# Fitting a minibinder to a charged site on a GIY-YIG protein

A surface rich in arginine, lysine, glutamate and amide side chains is already well served by water. To occupy it, a binder must replace that water with well-placed polar partners. Here a 93-residue minibinder faces such a site on a GIY-YIG domain-containing protein from the Bacteroidota/Chlorobiota group. All structures and binding effects below are computed; none is measured.

Target sequence: MHFVYILFSEKYNRHYTGLTSNLDQRLHEHNSGQNKSTKPYKPWKIIHFESFTTRLEARQKEIYFKSGIGREKIKEFHNIKLKDY

Starting binder: SILMLMFDKPFEEIEAIAKENGVDASRVQNKLDDLESEPTDKESIESLYKEVLKLIDDAPSFSPEVKERIKKVTFKFYLLALIKNAIEELLNQ

Computed backbone of the complex, before any changes:
């Protein structure tokens, strides 16, 4: 099972999109500073993820979320999460 | 695309090596996913490749044979990342 996930840094108001087969471990790696792109903006939380049976499908969806249209979709996920208690 | 399919093969090889040996390669695989998707130049590709090599060398559960096998596959992944970057540079002119 392959996951495309979206992180949010509340402190810095930033998003990050990635691919993994282990969401919990990957979130820990980001929050431990093991990725240069996400290290300056710790801490992170997962605000969205989608599962795929193939890596190719997951990679295609990751590319979508990194596009201009995909970034607009991410704003919808962020707004939904902000409404939670 | 054909390039995205070419990255899947070495990625699947690493999964198979890990399963055969009862080891967890997810940290290596996470960094390889970054190597495919994040760098925008040759220098960044080399830096991420060296980080993958260090992860492999430092993995306490990997036998020397497993380290060698995963490194050979990682080199294929690195070459594909370089090819992808060169194509993208040519298309940007």
């Amino acid at each position: 099972m392959h996951f495309v996930y979206i992180l949010f840094s509340e402190k810095y108001n930033r998003h990050y999109t990635g691919l993994t087969s282990n969401l919990d471990q990957r979130l820990h790696e980001h929050n431990s500073g093991q990725n240069k792109s996400t290290k300056p903006y710790k801490p992170w939380k997962i605000i969205h993820f989608e599962s795929f049976t193939t890596r190719l499908e997951a990679r295609q969806k990751e590319i979508y979320f990194k596009s201009g249209i995909g970034r607009e979709k991410i704003k919808e996920f962020h707004n939904i999460k902000l409404k939670d208690y | 695309s054909i390039l995205m399919l070419m990255f899947d093969k070495p990625f699947e090889e690493i999964e198979a090596i890990a399963k055969e040996n009862g080891v967890d390669a997810s940290r290596v695989q996470n960094k390889l996913d970054d190597l495919e998707s994040e760098p925008t130049d040759k220098e960044s590709i080399e830096s991420l490749y060296k980080e993958v090599l260090k992860l492999i060398d430092d993995a306490p559960s990997f036998s020397p044979e497993v380290k060698e096998r995963i490194k050979k596959v990682t080199f294929k992944f690195y070459l594909l990342a370089l090819i992808k970057n060169a194509i993208e540079e040519l298309l940007n002119q």

Each design mutates the incumbent, the best binder so far, which stays in place unless outperformed.

## Q29E

Which direction does predicted binding move with Q29E?

Prediction: Upward, and this design becomes the incumbent. In binder helix 2, Gln29 has no steady partner, whereas Glu29 hydrogen-bonds to target Ser21, plausibly because a carboxylate is the stronger acceptor. Other contacts shift too: binder Asp8 gains a salt bridge to target Arg59, while binder Met4 loses some packing.

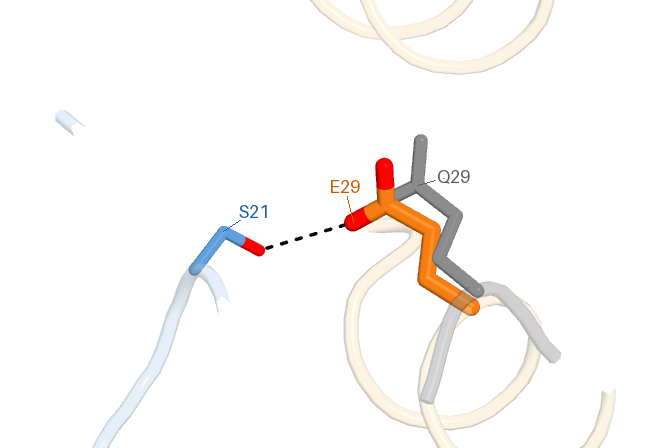
Q29E near target Ser21, with the old side chain gray, the new one orange and the target blue. The close-ups each come from a single predicted structure, whose polar contacts are dashed; the discussion ignores those that don't recur across predictions.

## M4E, D8W, D33E and D34Q

Are M4E, D8W, D33E and D34Q together harmful or helpful to the modelled complex?

Prediction: Very harmful. In the incumbent, Met4 rests against target Ile63, Asp8 pairs with target Arg55 and Arg59, and Asp33 and Asp34 pair with target Arg26. The mutant cannot be placed reliably. Disrupted charge pairing is a reasonable suspect, but no single mutation can be blamed.

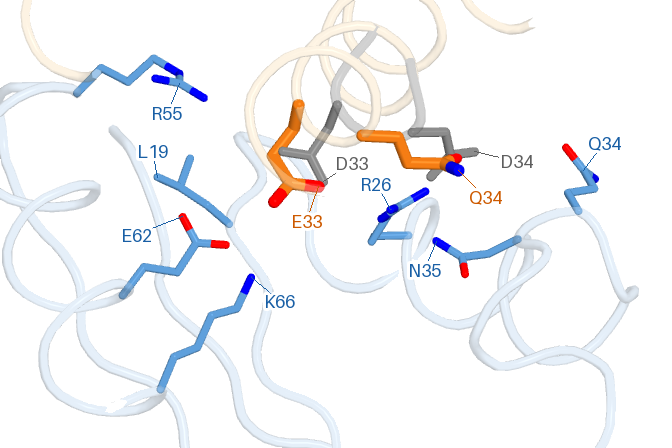
D33E and D34Q amid target residues including Arg26, Asn35 and Arg55.

## M4V

Is M4V expected to hold the target more firmly than the incumbent does?

Prediction: No, about as firmly. In helix 1, binder Met4 contacts target Ile63, while the shorter valine lies against target Arg59. Either nonpolar side chain seems adequate, even though binder Asp8 loses its bridge to that arginine.

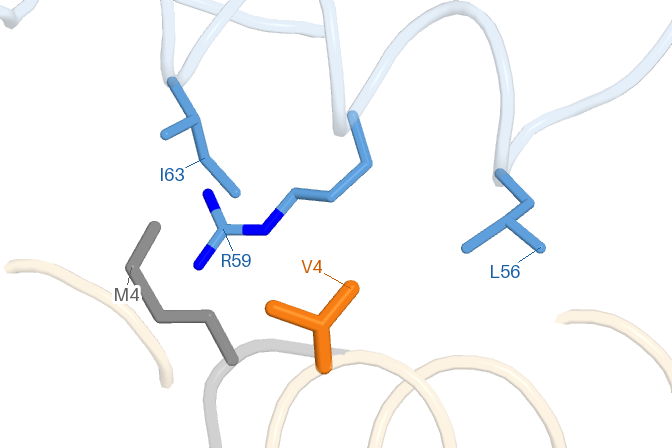
M4V beside target Leu56, Arg59 and Ile63.

## A25S

What is the likely effect of A25S?

Prediction: Likely no real change. Neither alanine nor serine at this binder loop position makes lasting contact, so the added hydroxyl has no partner on the target.

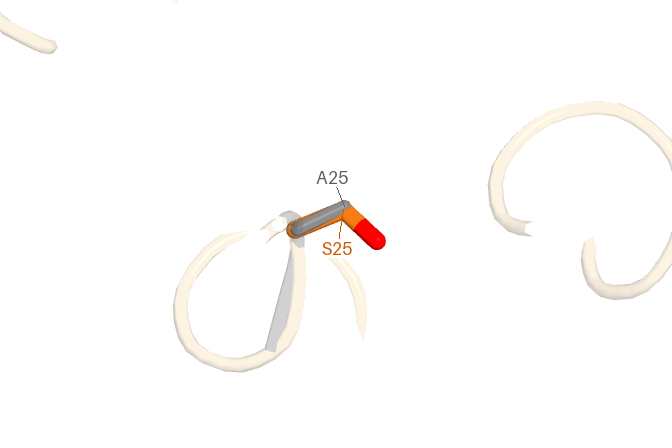
A25S, with no target residue near enough to draw.

## F11H

Does F11H weaken predicted binding?

Prediction: No, binding looks unaffected. Histidine preserves the packing of binder Phe11, in helix 1, against target Arg55 and adds a hydrogen bond. Binder Glu15 also pairs with that arginine, but binder Glu29 releases target Ser21, so gains and losses may cancel.

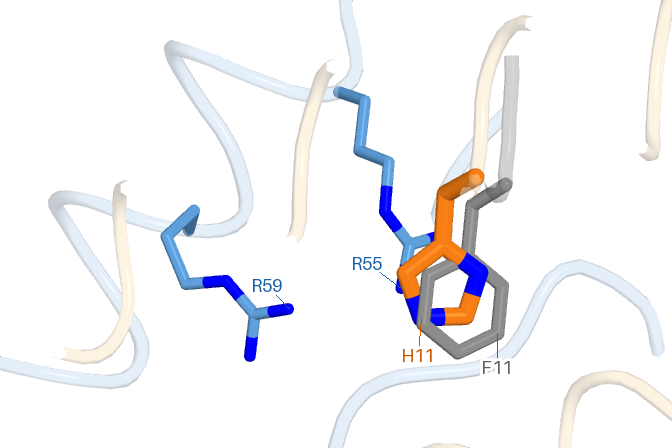
F11H beside target Arg55 and Arg59.

## N30S

Which way does computed binding move with N30S?

Prediction: Sharply downward. Binder Asn30, in helix 2, hydrogen-bonds to target Thr20 and Glu29. Serine keeps the bond to target Glu29 but loses both its packing there and the bond to Thr20. The longer amide apparently spans two partners that the hydroxyl cannot.

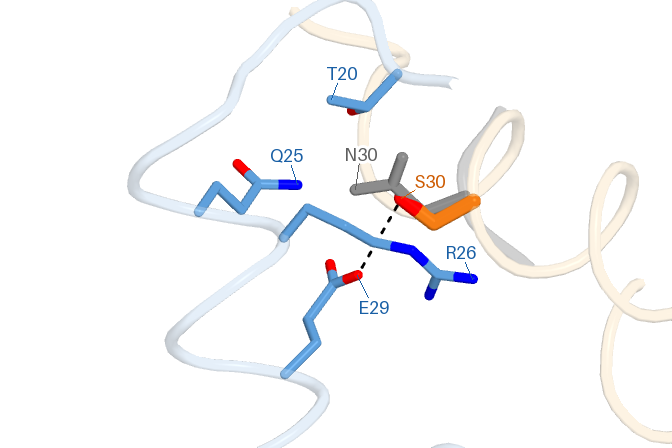
N30S among target Thr20, Gln25, Arg26 and Glu29.

## M4Q, F11I, E12N and D34A

Do M4Q, F11I, E12N and D34A harm or help the modelled complex?

Prediction: They harm it greatly. Beforehand, binder Met4 and Phe11 supply packing, Glu12 grazes target Arg55, and Asp34 engages target Arg26 and Asn35. No trustworthy arrangement emerges afterward. Alanine cannot reproduce the aspartate's polar bonds, although its share of the loss is unknown.

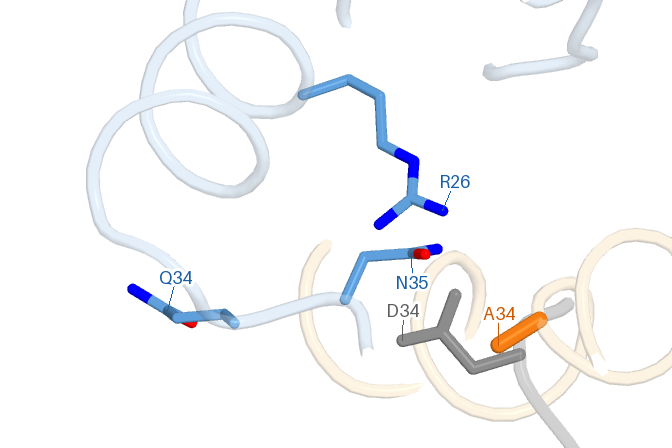
D34A near target Arg26, Gln34 and Asn35.

## F11Y, V28I, D33S and F62I

Do F11Y, V28I, D33S and F62I give a firmer predicted hold than the incumbent's?

Prediction: No, a weaker one. Binder Tyr11 still lies against target Arg55, and binder positions 28 and 62 remain without steady contacts. Ser33 gives up the salt bridge from Asp33 to target Arg26, which may outweigh relief from repulsion by target Glu62. Effects of the other mutations cannot be excluded.

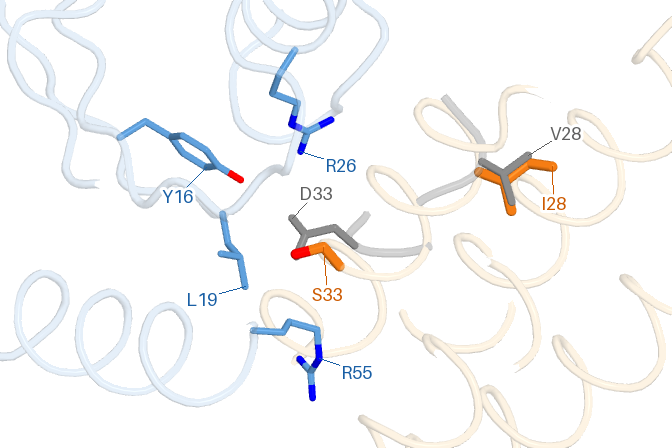
D33S and V28I with target Tyr16, Leu19, Arg26 and Arg55.

## R27A

What is R27A likely to do?

Prediction: Likely reduce binding. Binder Arg27, in helix 2, leans on target Gln25, whereas alanine only brushes target Gln25 and Glu29. The long side chain presumably provides contact surface that a methyl group lacks.

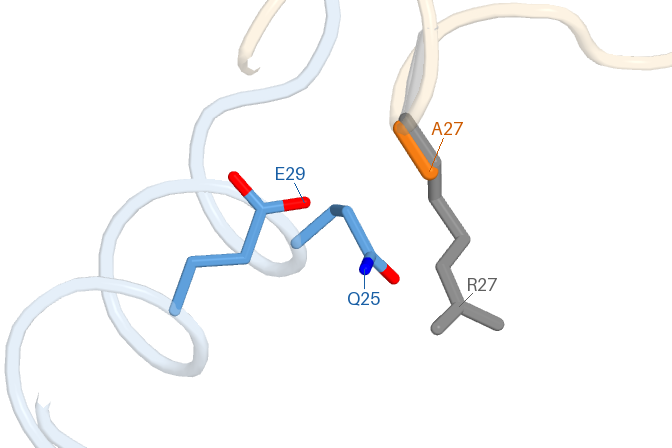
R27A beside target Gln25 and Glu29.

## K31L

Is K31L expected to weaken binding?

Prediction: Yes, severely. Binder Lys31, in helix 2, hydrogen-bonds to the backbone of target Gln34. Leucine has no side-chain donor and scarcely reaches that residue, which may explain the loss. Contacts made by binder Asp8 and Ser26 also slip.

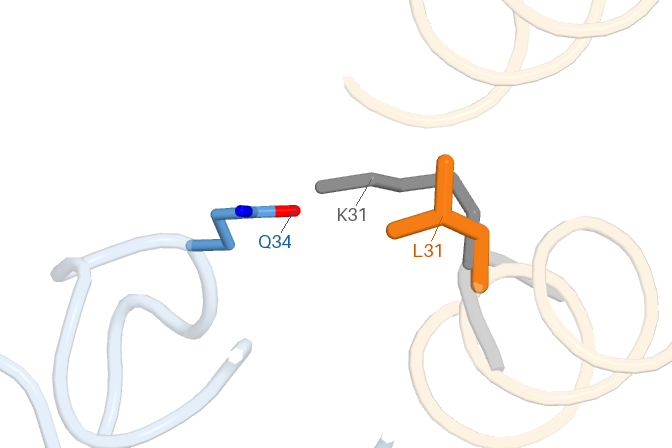
K31L beside target Gln34.

## S37H

In which direction does S37H shift predicted binding?

Prediction: Strongly upward, giving a new incumbent. Binder Ser37, in helix 2, has no steady contact, and histidine only skims target Arg59, Glu62 and Lys66, too little to explain the gain. The benefit may be indirect: binder Glu15 now pairs with target Arg55, and binder Glu38 settles against target Ser37 and bonds to its backbone.

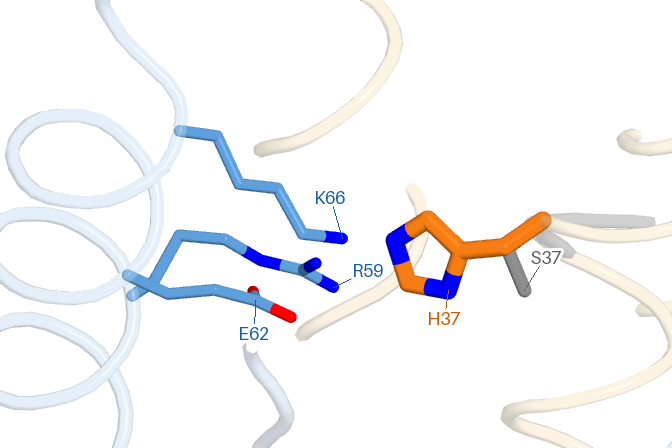
S37H near target Arg59, Glu62 and Lys66.

## E29R

Is E29R harmful or helpful to the computed complex?

Prediction: Very harmful. The mutation removes the binder carboxylate that accepts a hydrogen bond from target Ser21, and the binder no longer has a dependable placement. Since neutral glutamine is tolerated here, arginine's bulk or positive charge probably adds a penalty on this arginine-rich surface.

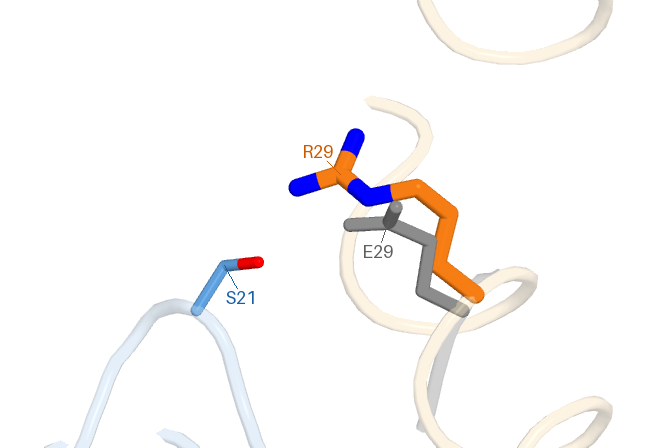
E29R beside target Ser21.

## M4V, S44E, K54A and E65D

Are M4V, S44E, K54A and E65D expected to leave the target more firmly bound?

Prediction: Yes, more firmly, and all four pass into the incumbent. In helix 3, binder Glu44 forms a salt bridge to target Lys36 that serine lacks, and binder Glu38 gains packing on the same lysine. Binder Val4 retains packing on target Arg59 but not Ile63, while binder positions 54 and 65 stay unengaged. The new bridge is a plausible contributor, though it is not tested alone.

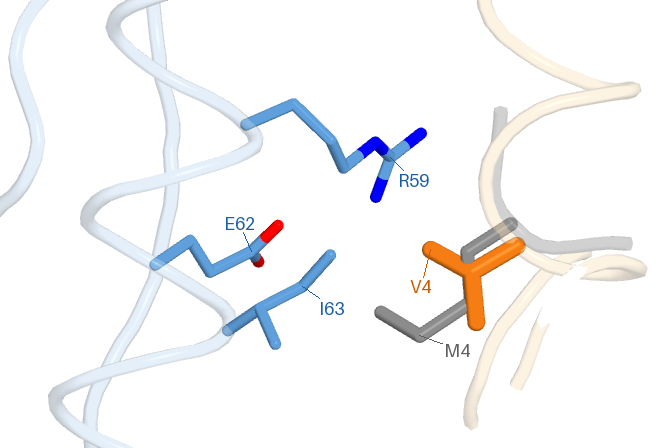
M4V with target Arg59, Glu62 and Ile63.

## E36K

What effect is E36K likely to have?

Prediction: Likely a large loss in binding. Binder Glu36, in helix 2, forms a salt bridge with target Arg59. Lysine puts a positive charge there instead, presumably turning attraction into repulsion. Binder Asp8 and Glu38 also lose contacts.

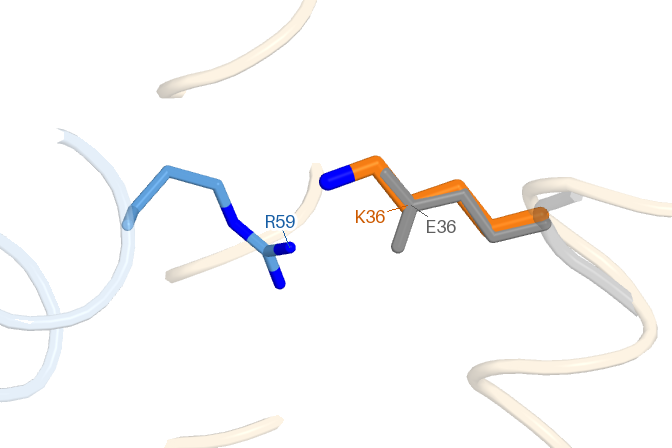
E36K beside target Arg59.

## F11L

Does F11L weaken modelled binding?

Prediction: No, it looks much the same. Like phenylalanine and histidine, leucine packs against target Arg55, suggesting that an aromatic ring is optional. That arginine also swaps one salt-bridge partner, binder Asp8, for binder Glu29.

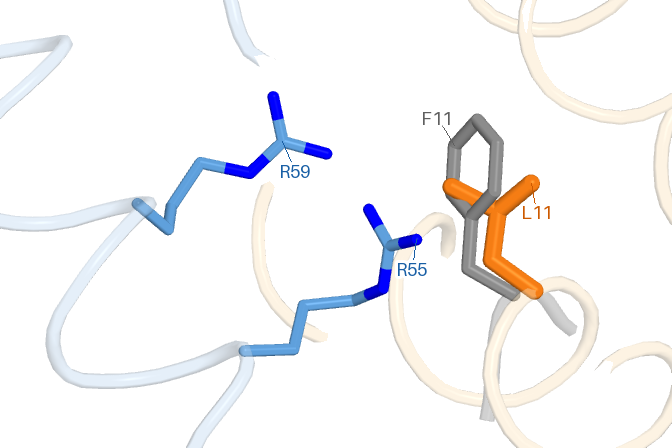
F11L near target Arg55 and Arg59.

## V4M, H37E, E44S and E89A

Where does predicted binding go with V4M, H37E, E44S and E89A?

Prediction: Downward. Binder Met4 regains target Ile63, and Glu37 exchanges histidine's glancing contacts for a hydrogen bond to target Tyr16. However, Ser44 forfeits the bridge to target Lys36, and binder Asp33 switches from target Arg26 to Arg55. Binder position 89 has no steady contact either way. Losing His37 or Glu44 could matter, but their effects cannot be separated.

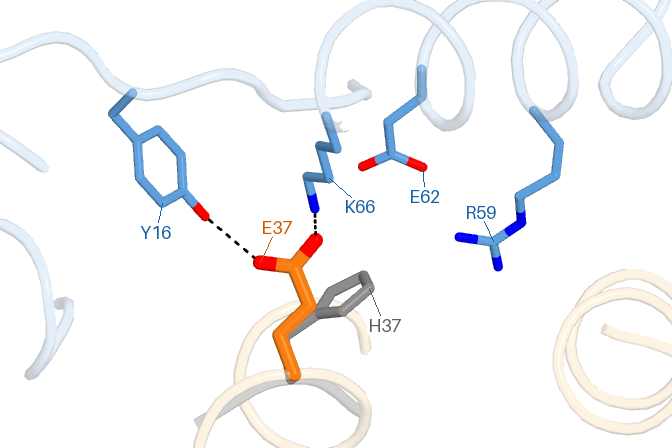
H37E among target Tyr16, Arg59, Glu62 and Lys66.

## E46K

Does E46K harm or help the predicted complex?

Prediction: Neither; it is roughly neutral. Binder position 46, in helix 3, has no steady target partner with either charge, which probably explains its tolerance.

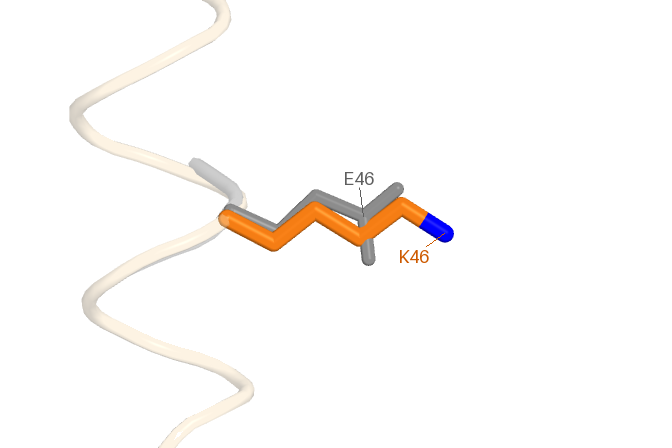
E46K, with no target residue within drawing distance.

## What the target wants from a binder

The best design carries M4V, Q29E, S37H, S44E, K54A and E65D. It has a confidently modelled interface and is predicted to bind far better than the start.

Final binder: SILVLMFDKPFEEIEAIAKENGVDASRVENKLDDLEHEPTDKEEIESLYKEVLALIDDAPSFSPDVKERIKKVTFKFYLLALIKNAIEELLNQ

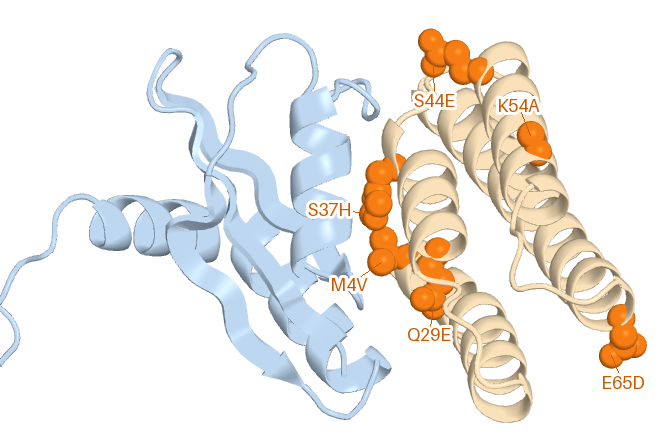
The final complex, with the target pale blue, the binder pale orange and side chains that differ from the start as orange spheres.

The predictions favor a polar helix 2 at the center of the interface. On the binder, that means a long side chain at Arg27, an acceptor at Glu29 for target Ser21, an amide at Asn30 for target Thr20 and Glu29, and a donor at Lys31 for the backbone of target Gln34. Binder His37 is strongly favored over serine, although its direct contacts do not show why.

They also favor acids facing the target's positive charges: binder Asp33 and Asp34 for target Arg26, binder Asp8, Glu15 and Glu36 for the target's Arg55–Arg59 patch, and binder Glu44 for target Lys36. Of these, only Glu36 is tested alone. Binder positions 4 and 11 accept several packing side chains, and the single mutations at 25 and 46 matter little.

The predictions argue against positive charge at binder positions 29 and 36, against shortening Arg27 or Asn30, and against replacing the donor of Lys31 with a nonpolar group.